Reshaping an antibody against a 4Fe-4S ferredoxin

The target is a 4Fe-4S ferredoxin from Prosthecochloris: MSDTAKKRRRGRLTVPRKEIAWYPTIEPDACNSCCSCYDFCPKGVFASGEVEGLRRRPKMEVTQPYNCIVLCTACEKVCAAGAISFPKREDFERYVEYYE

The starting binder is an antibody Fv: VH: QVQLVESGGVVVQPGGSLRLSCAASGFTFSDHEMHWVRQAPGKGLEWVSLINSYGDKTHYSDSVKGRFTISRDNSKNSLYLQMNSLRTEDTALYYCAKEGDDDLVMFILDAWGQGTLVTVSS VL: QSVLTQPPSASGTPGQRVTISCSGSSADVFLGDVNWYQHLPGTAPKLLIYSDDDRPSGVPDRFSGSKSGTSASLAISGLQSEDEADYYCAAADERFRPVFGGGTKLTVL

Backbone model:
């Protein structure tokens, strides 16, 4: 993408992505292991957790949190168990700079 | 300059297999999600598959799921599409496409190759 | 099921303004932004508009996009003969997969 492309009409991050704590949180006690979030997200944010020794269904985990798009909440609605939450959008708008 | 060069398109019989390649240059390949998009004769564009920058997450259209496998080798700046159990309806020009580096938006395909033609015919 | 519907054809004479519509079959069709691609047969498709109304570098400002509800539009003002091409809208469906509209063949008379 060229340096003059877009003219920054959309937005850009003001700091490197790994400095921004925007990603989903999964409440383990609410997660029913259905894998809908894994199947939905193309960024590889989620994976099944570990299961040791016992016959238990692994809970979904956020294994690649920084693959999540800043301010994206699309996966929240696919979790029927309501186990996924996100930080408050207004606390993170400072990391996105819009211009014309 | 960004370049994407597809190869491997040939005539193949139904039920056959074929692997497409896409050689990328002019950008940091490992930073970008990549896509395959196809166009059947006389038809519009149809999204086929995507793979994230790391290569550990893939998505497929319903028309190819279970038969096609997208992969990438970031050390070779190369994207691949393994096509198995080919059908006549898979006949199309197959494009390799690069997703842009916008940190806030997905699925912007800002560079495309010229395509490689796959013909599935008895 | 998500479907993006475009008119199969559009036409205009040089200098005119032409609008190409893109309609989703439900509100869920527009979970993400709408992009537009120009495709001259025999060449690679080209990104024309992204994120509903933004232009990449090198795309003339006579191309513009807009979105309202489940409908998006590409407008071409000052129509030129080189604008004769196929035009596709694209967005994410409710399963977070890219989907293209059926395409619109624009003829410049």
């Amino acid at each position: 993408m060229s340096d003059t492309a877009k003219k920054r009409r959309r937005g850009r991050l003001t700091v490197p992505r790994k400095e921004i704590a925007w990603y989903p949180t999964i409440e383990p006690d609410a997660c029913n292991s259905c894998c809908s979030c894994y199947d939905f997200c193309p960024k590889g944010v989620f994976a099944s957790g570990e299961v040791e020794g016992l016959r238990r269904r692994p809970k979904m985990e956020v294994t690649q949190p920084y693959n999540c798009i800043v301010l994206c909440t699309a996966c929240e609605k696919v979790c029927a168990a309501g186990a996924i939450s996100f930080p408050k959008r207004e606390d993170f708008e400072r990391y996105v700079e819009y211009y014309e | 300059q960004v370049q994407l060069v597809e190869s491997g398109g040939v005539v193949v019989q139904p039920g056959g297999s074929l692997r497409l390649s896409c050689a990328a240059s002019g950008f940091t390949f490992s930073d970008h999600e990549m896509h395959w998009v196809r166009q059947a004769p006389g038809k519009g564009l149809e999204w086929v598959s995507l793979i994230n920058s790391y290569g550990d997450k893939t998505h497929y259209s319903d028309s190819v799921k279970g038969r096609f496998t997208i992969s990438r080798d970031n050390s070779k700046n190369s994207l691949y599409l393994q096509m198995n159990s080919l059908r006549t309806e898979d006949t199309a020009l197959y494009y390799c496409a690069k997703e842009g580096d916008d940190d806030l938006v997905m699925f912007i395909l800002d560079a495309w190759g010229q395509g490689t033609l796959v013909t599935v015919s008895s | 099921q998500s479907v993006l519907t475009q008119p199969p054809s559009a036409s205009g004479t040089p200098g005119q303004r032409v609008t190409i519509s893109c309609s989703g079959s439900s509100a869920d069709v527009f979970l993400g932004d709408v992009n537009w691609y120009q495709h001259l047969p025999g060449t690679a498709p080209k990104l024309l508009i992204y994120s509903d109304d933004d232009r990449p570098s090198g795309v003339p400002d006579r191309f513009s996009g807009s979105k309202s509800g489940t409908s998006a539009s590409l407008a071409i003002s000052g129509l030129q003969s080189e604008d004769e091409a196929d035009y596709y809208c694209a967005a994410a469906d409710e399963r977070f997969r890219p989907v293209f509209g059926g395409g619109t063949k624009l003829t410049v008379l």

Numbering runs sequentially along each chain. Binder residues are marked heavy or light, and unmarked residues belong to the target. The structures and the effects on binding all come from computation, not from experiment.

At one side of the site, Phe40 and Pro42 offer a nonpolar surface to heavy Leu50, heavy Phe107 and light Phe96, while Lys43 pairs with heavy Glu33. At the other, the heavy CDR3 loop reaches Ile69, Val70, Val96 and the arginine-rich strand from Arg9 to Leu13. Each step alters the template, meaning the best design so far.

1. Heavy Leu104 rests against Gly11, Val70 and Val96, while light Arg55 has no lasting contact. Is predicted binding diminished in the heavy L104H + light R55H variant? Result: Yes, greatly diminished. No reliable bound arrangement emerges. A polar ring may suit the two valines poorly, although the replacements are not tested separately.

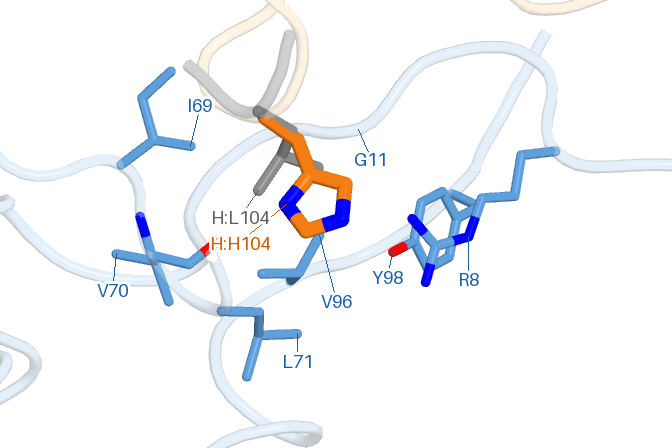
Heavy L104H near Gly11, Val70 and Val96, with the old side chain gray, the new one orange and target residues blue. Only one of the repeated predictions is pictured each time, with dashes for its possible hydrogen bonds; some don't hold up in repeat predictions, and the text doesn't count them.

2. Heavy Val105 only grazes Ile69, as light Glu94 does Phe40. Is the heavy V105R + light E94G variant predicted to bind more strongly? Result: Yes, it appears to bind more strongly, and it becomes the template. Both new residues remain marginal, and heavy Leu104 loses its packing with Val70, so the contacts do not explain the gain.

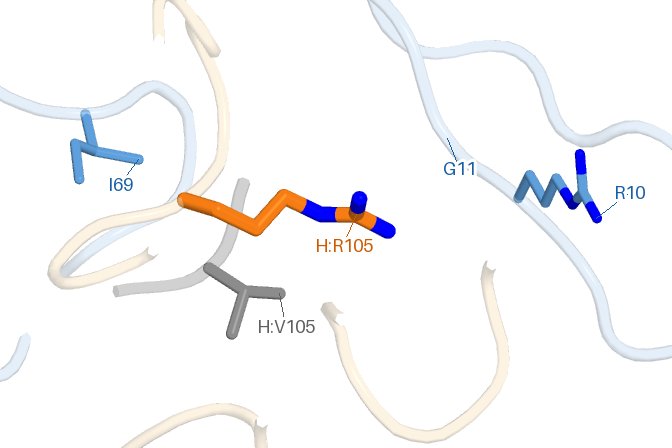
Heavy V105R beside Arg10, Gly11 and Ile69.

3. Light Leu31 lies against Phe40, which light Arg95 just brushes. Is the light L31R + light R95P variant predicted to be better, worse or the same for binding? Result: Far worse. Light Arg31 has no stable contact, while light Pro95 still brushes Phe40. Losing a hydrophobic partner for that ring is a plausible cause, though proline could also strain its loop.

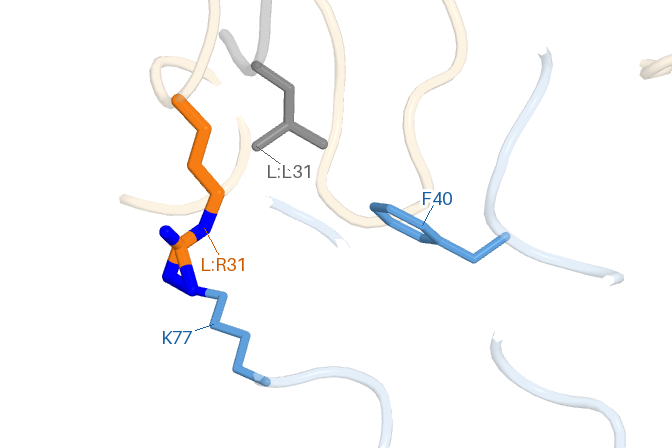
Light L31R with Phe40 and Lys77.

4. Light Asp53 skims Arg9, and light Phe96 covers Phe40, Pro42 and Ala74. Does light D53S + light F96M bring about stronger predicted binding? Result: No; it roughly matches the template, which is retained. Light Ser53 makes no lasting contact, and heavy Arg105 comes near the like-charged Arg8. Light Met96 gives up Ala74 but keeps Phe40 and Pro42, suggesting that another sizeable nonpolar side chain can serve here.

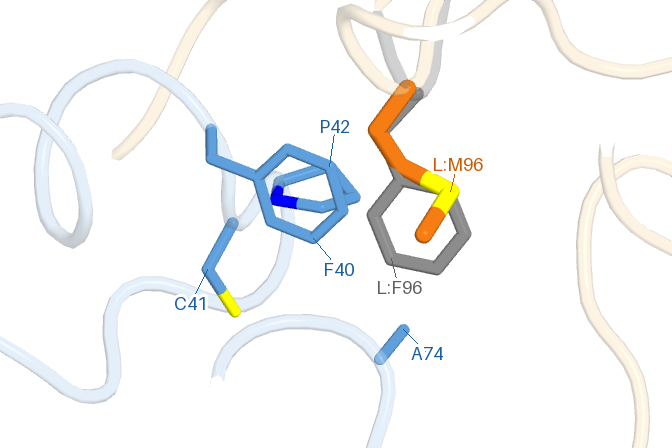
Light F96M with Phe40, Cys41, Pro42 and Ala74.

5. Heavy Leu104 now sits against Gly11 and Val96, and light Arg97 grazes Asp39. Is modelled binding diminished in the heavy L104V + light R97L variant? Result: Yes, sharply diminished. The antibody cannot be placed with confidence. Valine is shorter and branches next to the backbone, so it may fail to fill leucine's space, but the light replacement could contribute too.

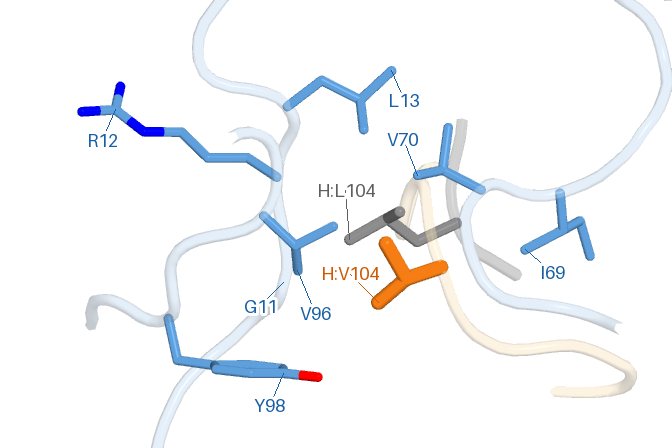
Heavy L104V among Gly11, Val70, Val96 and Tyr98.

6. Heavy Arg105 brushes Ile69, while heavy Met106 leans on Lys43 and Ile69. Is the heavy R105G + heavy M106P variant predicted to bind more strongly? Result: No, it appears to bind much more weakly. There is no dependable complex to inspect. A flexible glycine followed by a rigid proline may reshape the loop, besides removing methionine's long nonpolar reach.

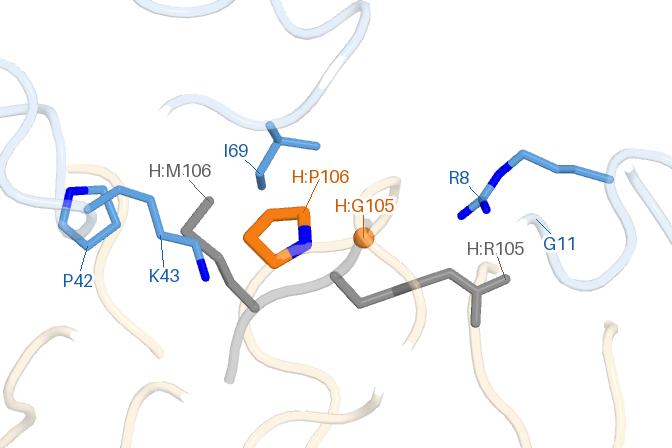
Heavy R105G + heavy M106P with Gly11, Pro42, Lys43 and Ile69.

7. Light Gly94 lies at the fringe of Phe40. Is the reversal light G94E predicted to make binding better, worse or the same? Result: About the same, and the template keeps glycine. The restored glutamate is equally peripheral. Because this variant differs from the start only by heavy V105R, that replacement probably accounts for the gain in step 2.

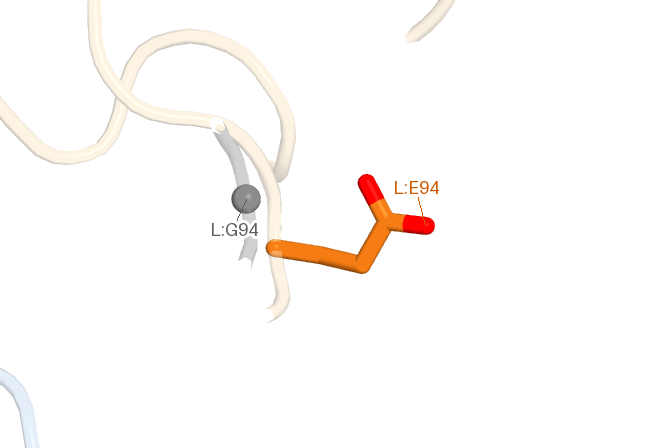
Light G94E, with no target residue near enough to draw.

8. Heavy Asp103 rests on Leu13, and light Gly94 scarcely meets Phe40. Does heavy D103A + light G94W bring about stronger computed binding? Result: No, it weakens. Heavy Ala103 contacts Arg12 and Leu13 and forms a backbone hydrogen bond with Gly11. Heavy Leu104 regains Val70, and light Trp94 stays peripheral. The added contacts do not explain the decline; losing a negative charge beside a basic strand might.

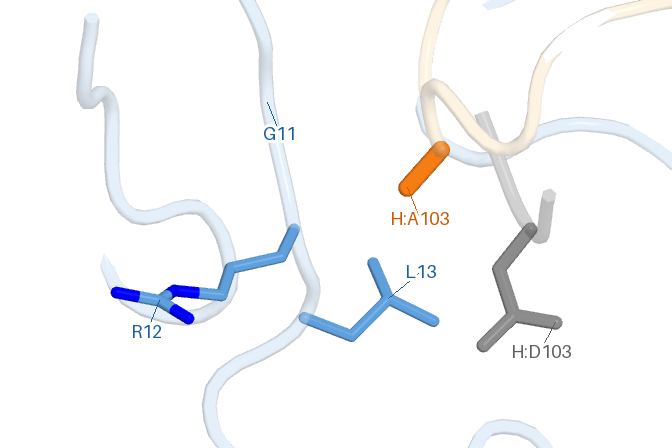
Heavy D103A alongside Gly11, Arg12 and Leu13.

9. Heavy Glu33 lies against Lys43 and forms a salt bridge with it. Is predicted binding diminished in the heavy E33D variant? Result: No; it is enhanced, and this becomes the template. Heavy Asp33 keeps the salt bridge without the packing. Being one methylene shorter, aspartate may hold the charge at a better distance or lose less freedom on binding.

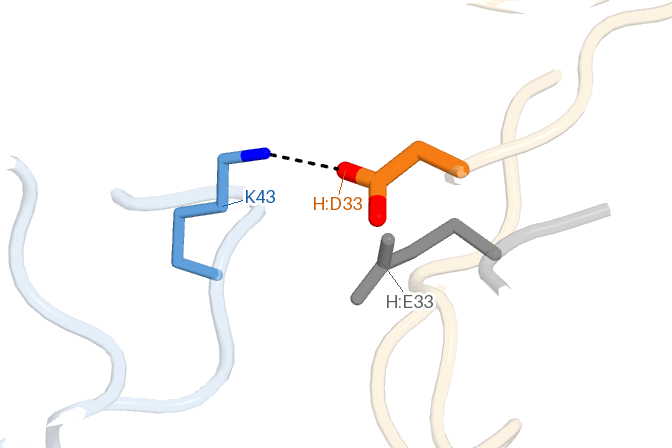
Heavy E33D next to Lys43.

10. In this template heavy Leu104 contacts Gly11, Val96 and Tyr98, while heavy Arg105 skims Ile69 and Tyr98. Is the heavy L104I + heavy R105Q variant predicted to bind more strongly? Result: No, it appears to bind more weakly. Heavy Ile104 trades Tyr98 for Arg12 and Leu13, heavy Gln105 grazes Ile69, and heavy Asp56 gains a hydrogen bond to Gln64. The cost may lie in isoleucine's different branching, the loss of the helpful arginine, or both.

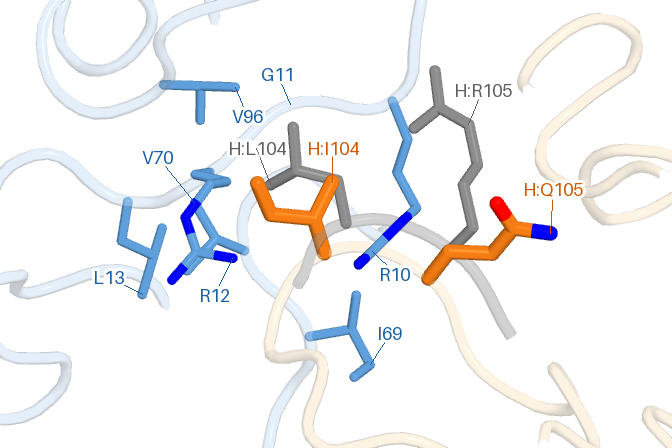
Heavy L104I + heavy R105Q with Gly11, Arg12, Leu13, Ile69 and Val96.

11. Heavy Asp33 pairs with the charge of Lys43. Is the heavy D33Y variant expected to bind better, worse or the same? Result: Far worse. No trustworthy complex is found. Tyrosine cannot form the salt bridge and probably crowds the lysine. Together with step 9, this points to a preference for a short acid.

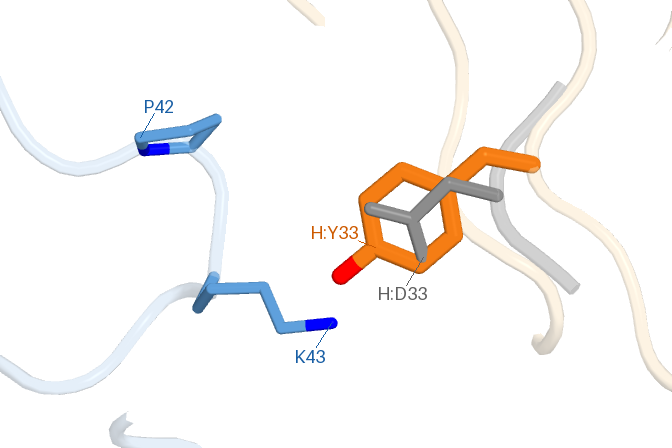
Heavy D33Y beside Pro42 and Lys43.

12. Heavy Asp102 hydrogen-bonds to the backbone of Gly11, and light Tyr50, in the framework, lies against Arg9. Does heavy D102Q + light Y50L bring about stronger predicted binding? Result: Yes, stronger binding is predicted, and both replacements enter the template. Heavy Gln102 only brushes Lys43 and Ile69, and light Leu50 has no lasting contact, but the antibody shifts on the target. Heavy Glu99 gains a salt bridge with Lys43, while heavy Tyr54 and heavy Asp56 engage Gln64. Heavy Asp103 gives up its packing with Arg12 and its hydrogen bonds to the Gly11 and Leu13 backbones. The benefit seems to come from the new seating, and neither replacement can be credited alone.

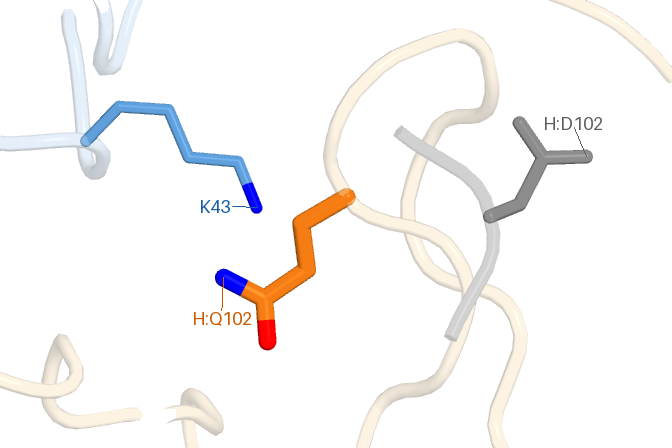
Heavy D102Q near Lys43, with the old binder overlaid on the new pose.

13. Heavy Asp103 now contacts Leu13 and Arg17 and shares a backbone hydrogen bond with Val70, while light Asp53 rests on Arg9. Is computed binding diminished in the heavy D103P + light D53S variant? Result: Yes, diminished. Heavy Pro103 keeps only Leu13, and light Ser53 merely grazes Arg8. Some packing is gained and some lost elsewhere, and heavy Arg105 loses a hydrogen bond to Gly11. Removing acids near arginines may hurt, as may proline's lack of a backbone NH.

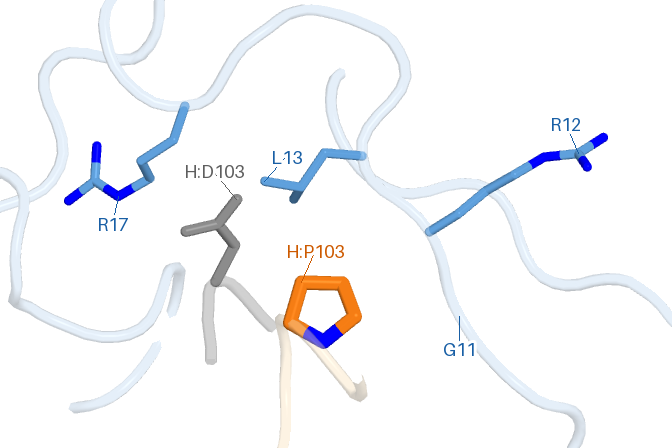
Heavy D103P with Gly11, Arg12, Leu13 and Arg17.

14. Heavy Asp103 again starts with Leu13, Arg17 and Val70 as partners, and heavy Met106 lies on Ile69. Is the heavy D103P + heavy M106P variant predicted to bind more strongly? Result: No, it appears to bind far more weakly. Heavy Pro103 lies along Gly11 to Leu13 without the Val70 bond, and heavy Pro106 still meets Ile69. Between them, heavy Leu104 loses Arg12 and heavy Arg105 its bond to Gly11, suggesting that the prolines constrain the loop unfavorably.

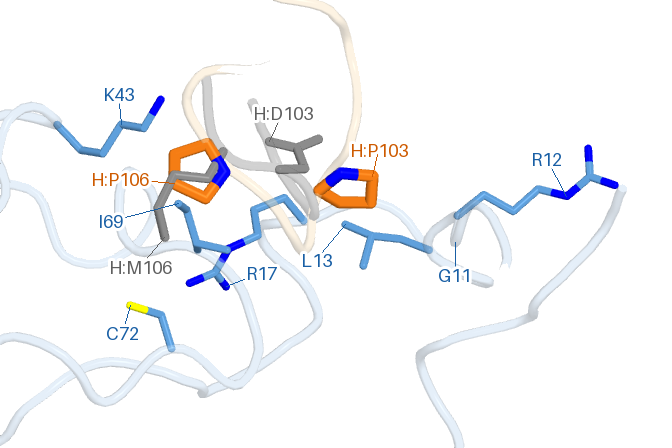
Heavy D103P + heavy M106P with Gly11, Arg12, Leu13, Arg17 and Ile69.

15. Heavy Gly100 has no persistent contact, and light Asp54 skims Arg10 and Tyr99. Is the heavy G100K + light D54N variant predicted to bind better, worse or the same? Result: Worse. Heavy Lys100 finds no steady partner, although light Asn54 settles against Arg9 and Arg10 and hydrogen-bonds to their backbones. Heavy Arg105 loses its bond to Gly11, and light Phe96 trades Cys41 for Ala74. A more positive binder may suit this basic region poorly, or the loop may need glycine's flexibility.

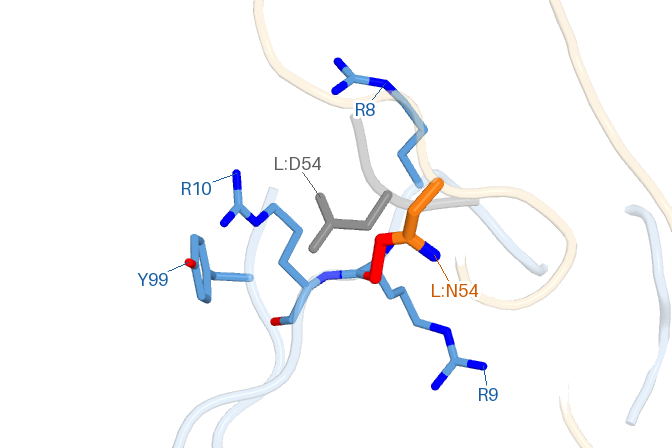
Light D54N with Arg8, Arg9, Arg10 and Tyr99.

The best design is the template from step 12, predicted to bind far better than the start. It carries heavy E33D + heavy D102Q + heavy V105R + light Y50L + light E94G, and its interface is modelled with confidence.

Its sequence is: VH: QVQLVESGGVVVQPGGSLRLSCAASGFTFSDHDMHWVRQAPGKGLEWVSLINSYGDKTHYSDSVKGRFTISRDNSKNSLYLQMNSLRTEDTALYYCAKEGDQDLRMFILDAWGQGTLVTVSS VL: QSVLTQPPSASGTPGQRVTISCSGSSADVFLGDVNWYQHLPGTAPKLLILSDDDRPSGVPDRFSGSKSGTSASLAISGLQSEDEADYYCAAADGRFRPVFGGGTKLTVL

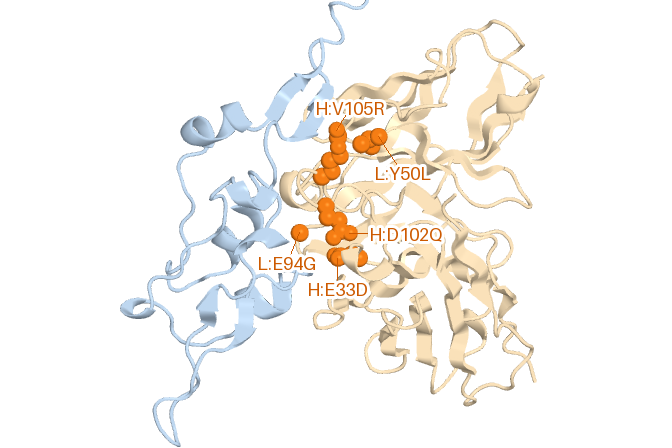
The final complex, with the target pale blue, the binder pale orange and side chains that differ from the start as orange spheres.

Against this target, the predictions favor acids around Lys43: a short aspartate at heavy 33, supported by heavy Glu99. They favor nonpolar cover for Phe40 and Pro42 from light Leu31, heavy Leu50, heavy Phe107 and light Phe96, where methionine also seems tolerated. Polar side chains at heavy Asn52, heavy Lys57 and heavy His59 bond to the nearby target backbone, while heavy Tyr54 and heavy Asp56 meet Gln64.

In heavy CDR3, the favored pattern is aspartate at 103 by Leu13 and Arg17, leucine at 104 against Val96, arginine at 105 bonding to the Arg10 and Gly11 backbones, and methionine at 106 on Ile69. The predictions argue most directly against tyrosine at heavy 33. From paired replacements, they also caution against prolines in heavy CDR3, substitutes for heavy Leu104, arginine at light 31 and lysine at heavy 100. Extra local contacts alone are a poor guide to predicted binding, so judge each replacement by how the whole antibody sits.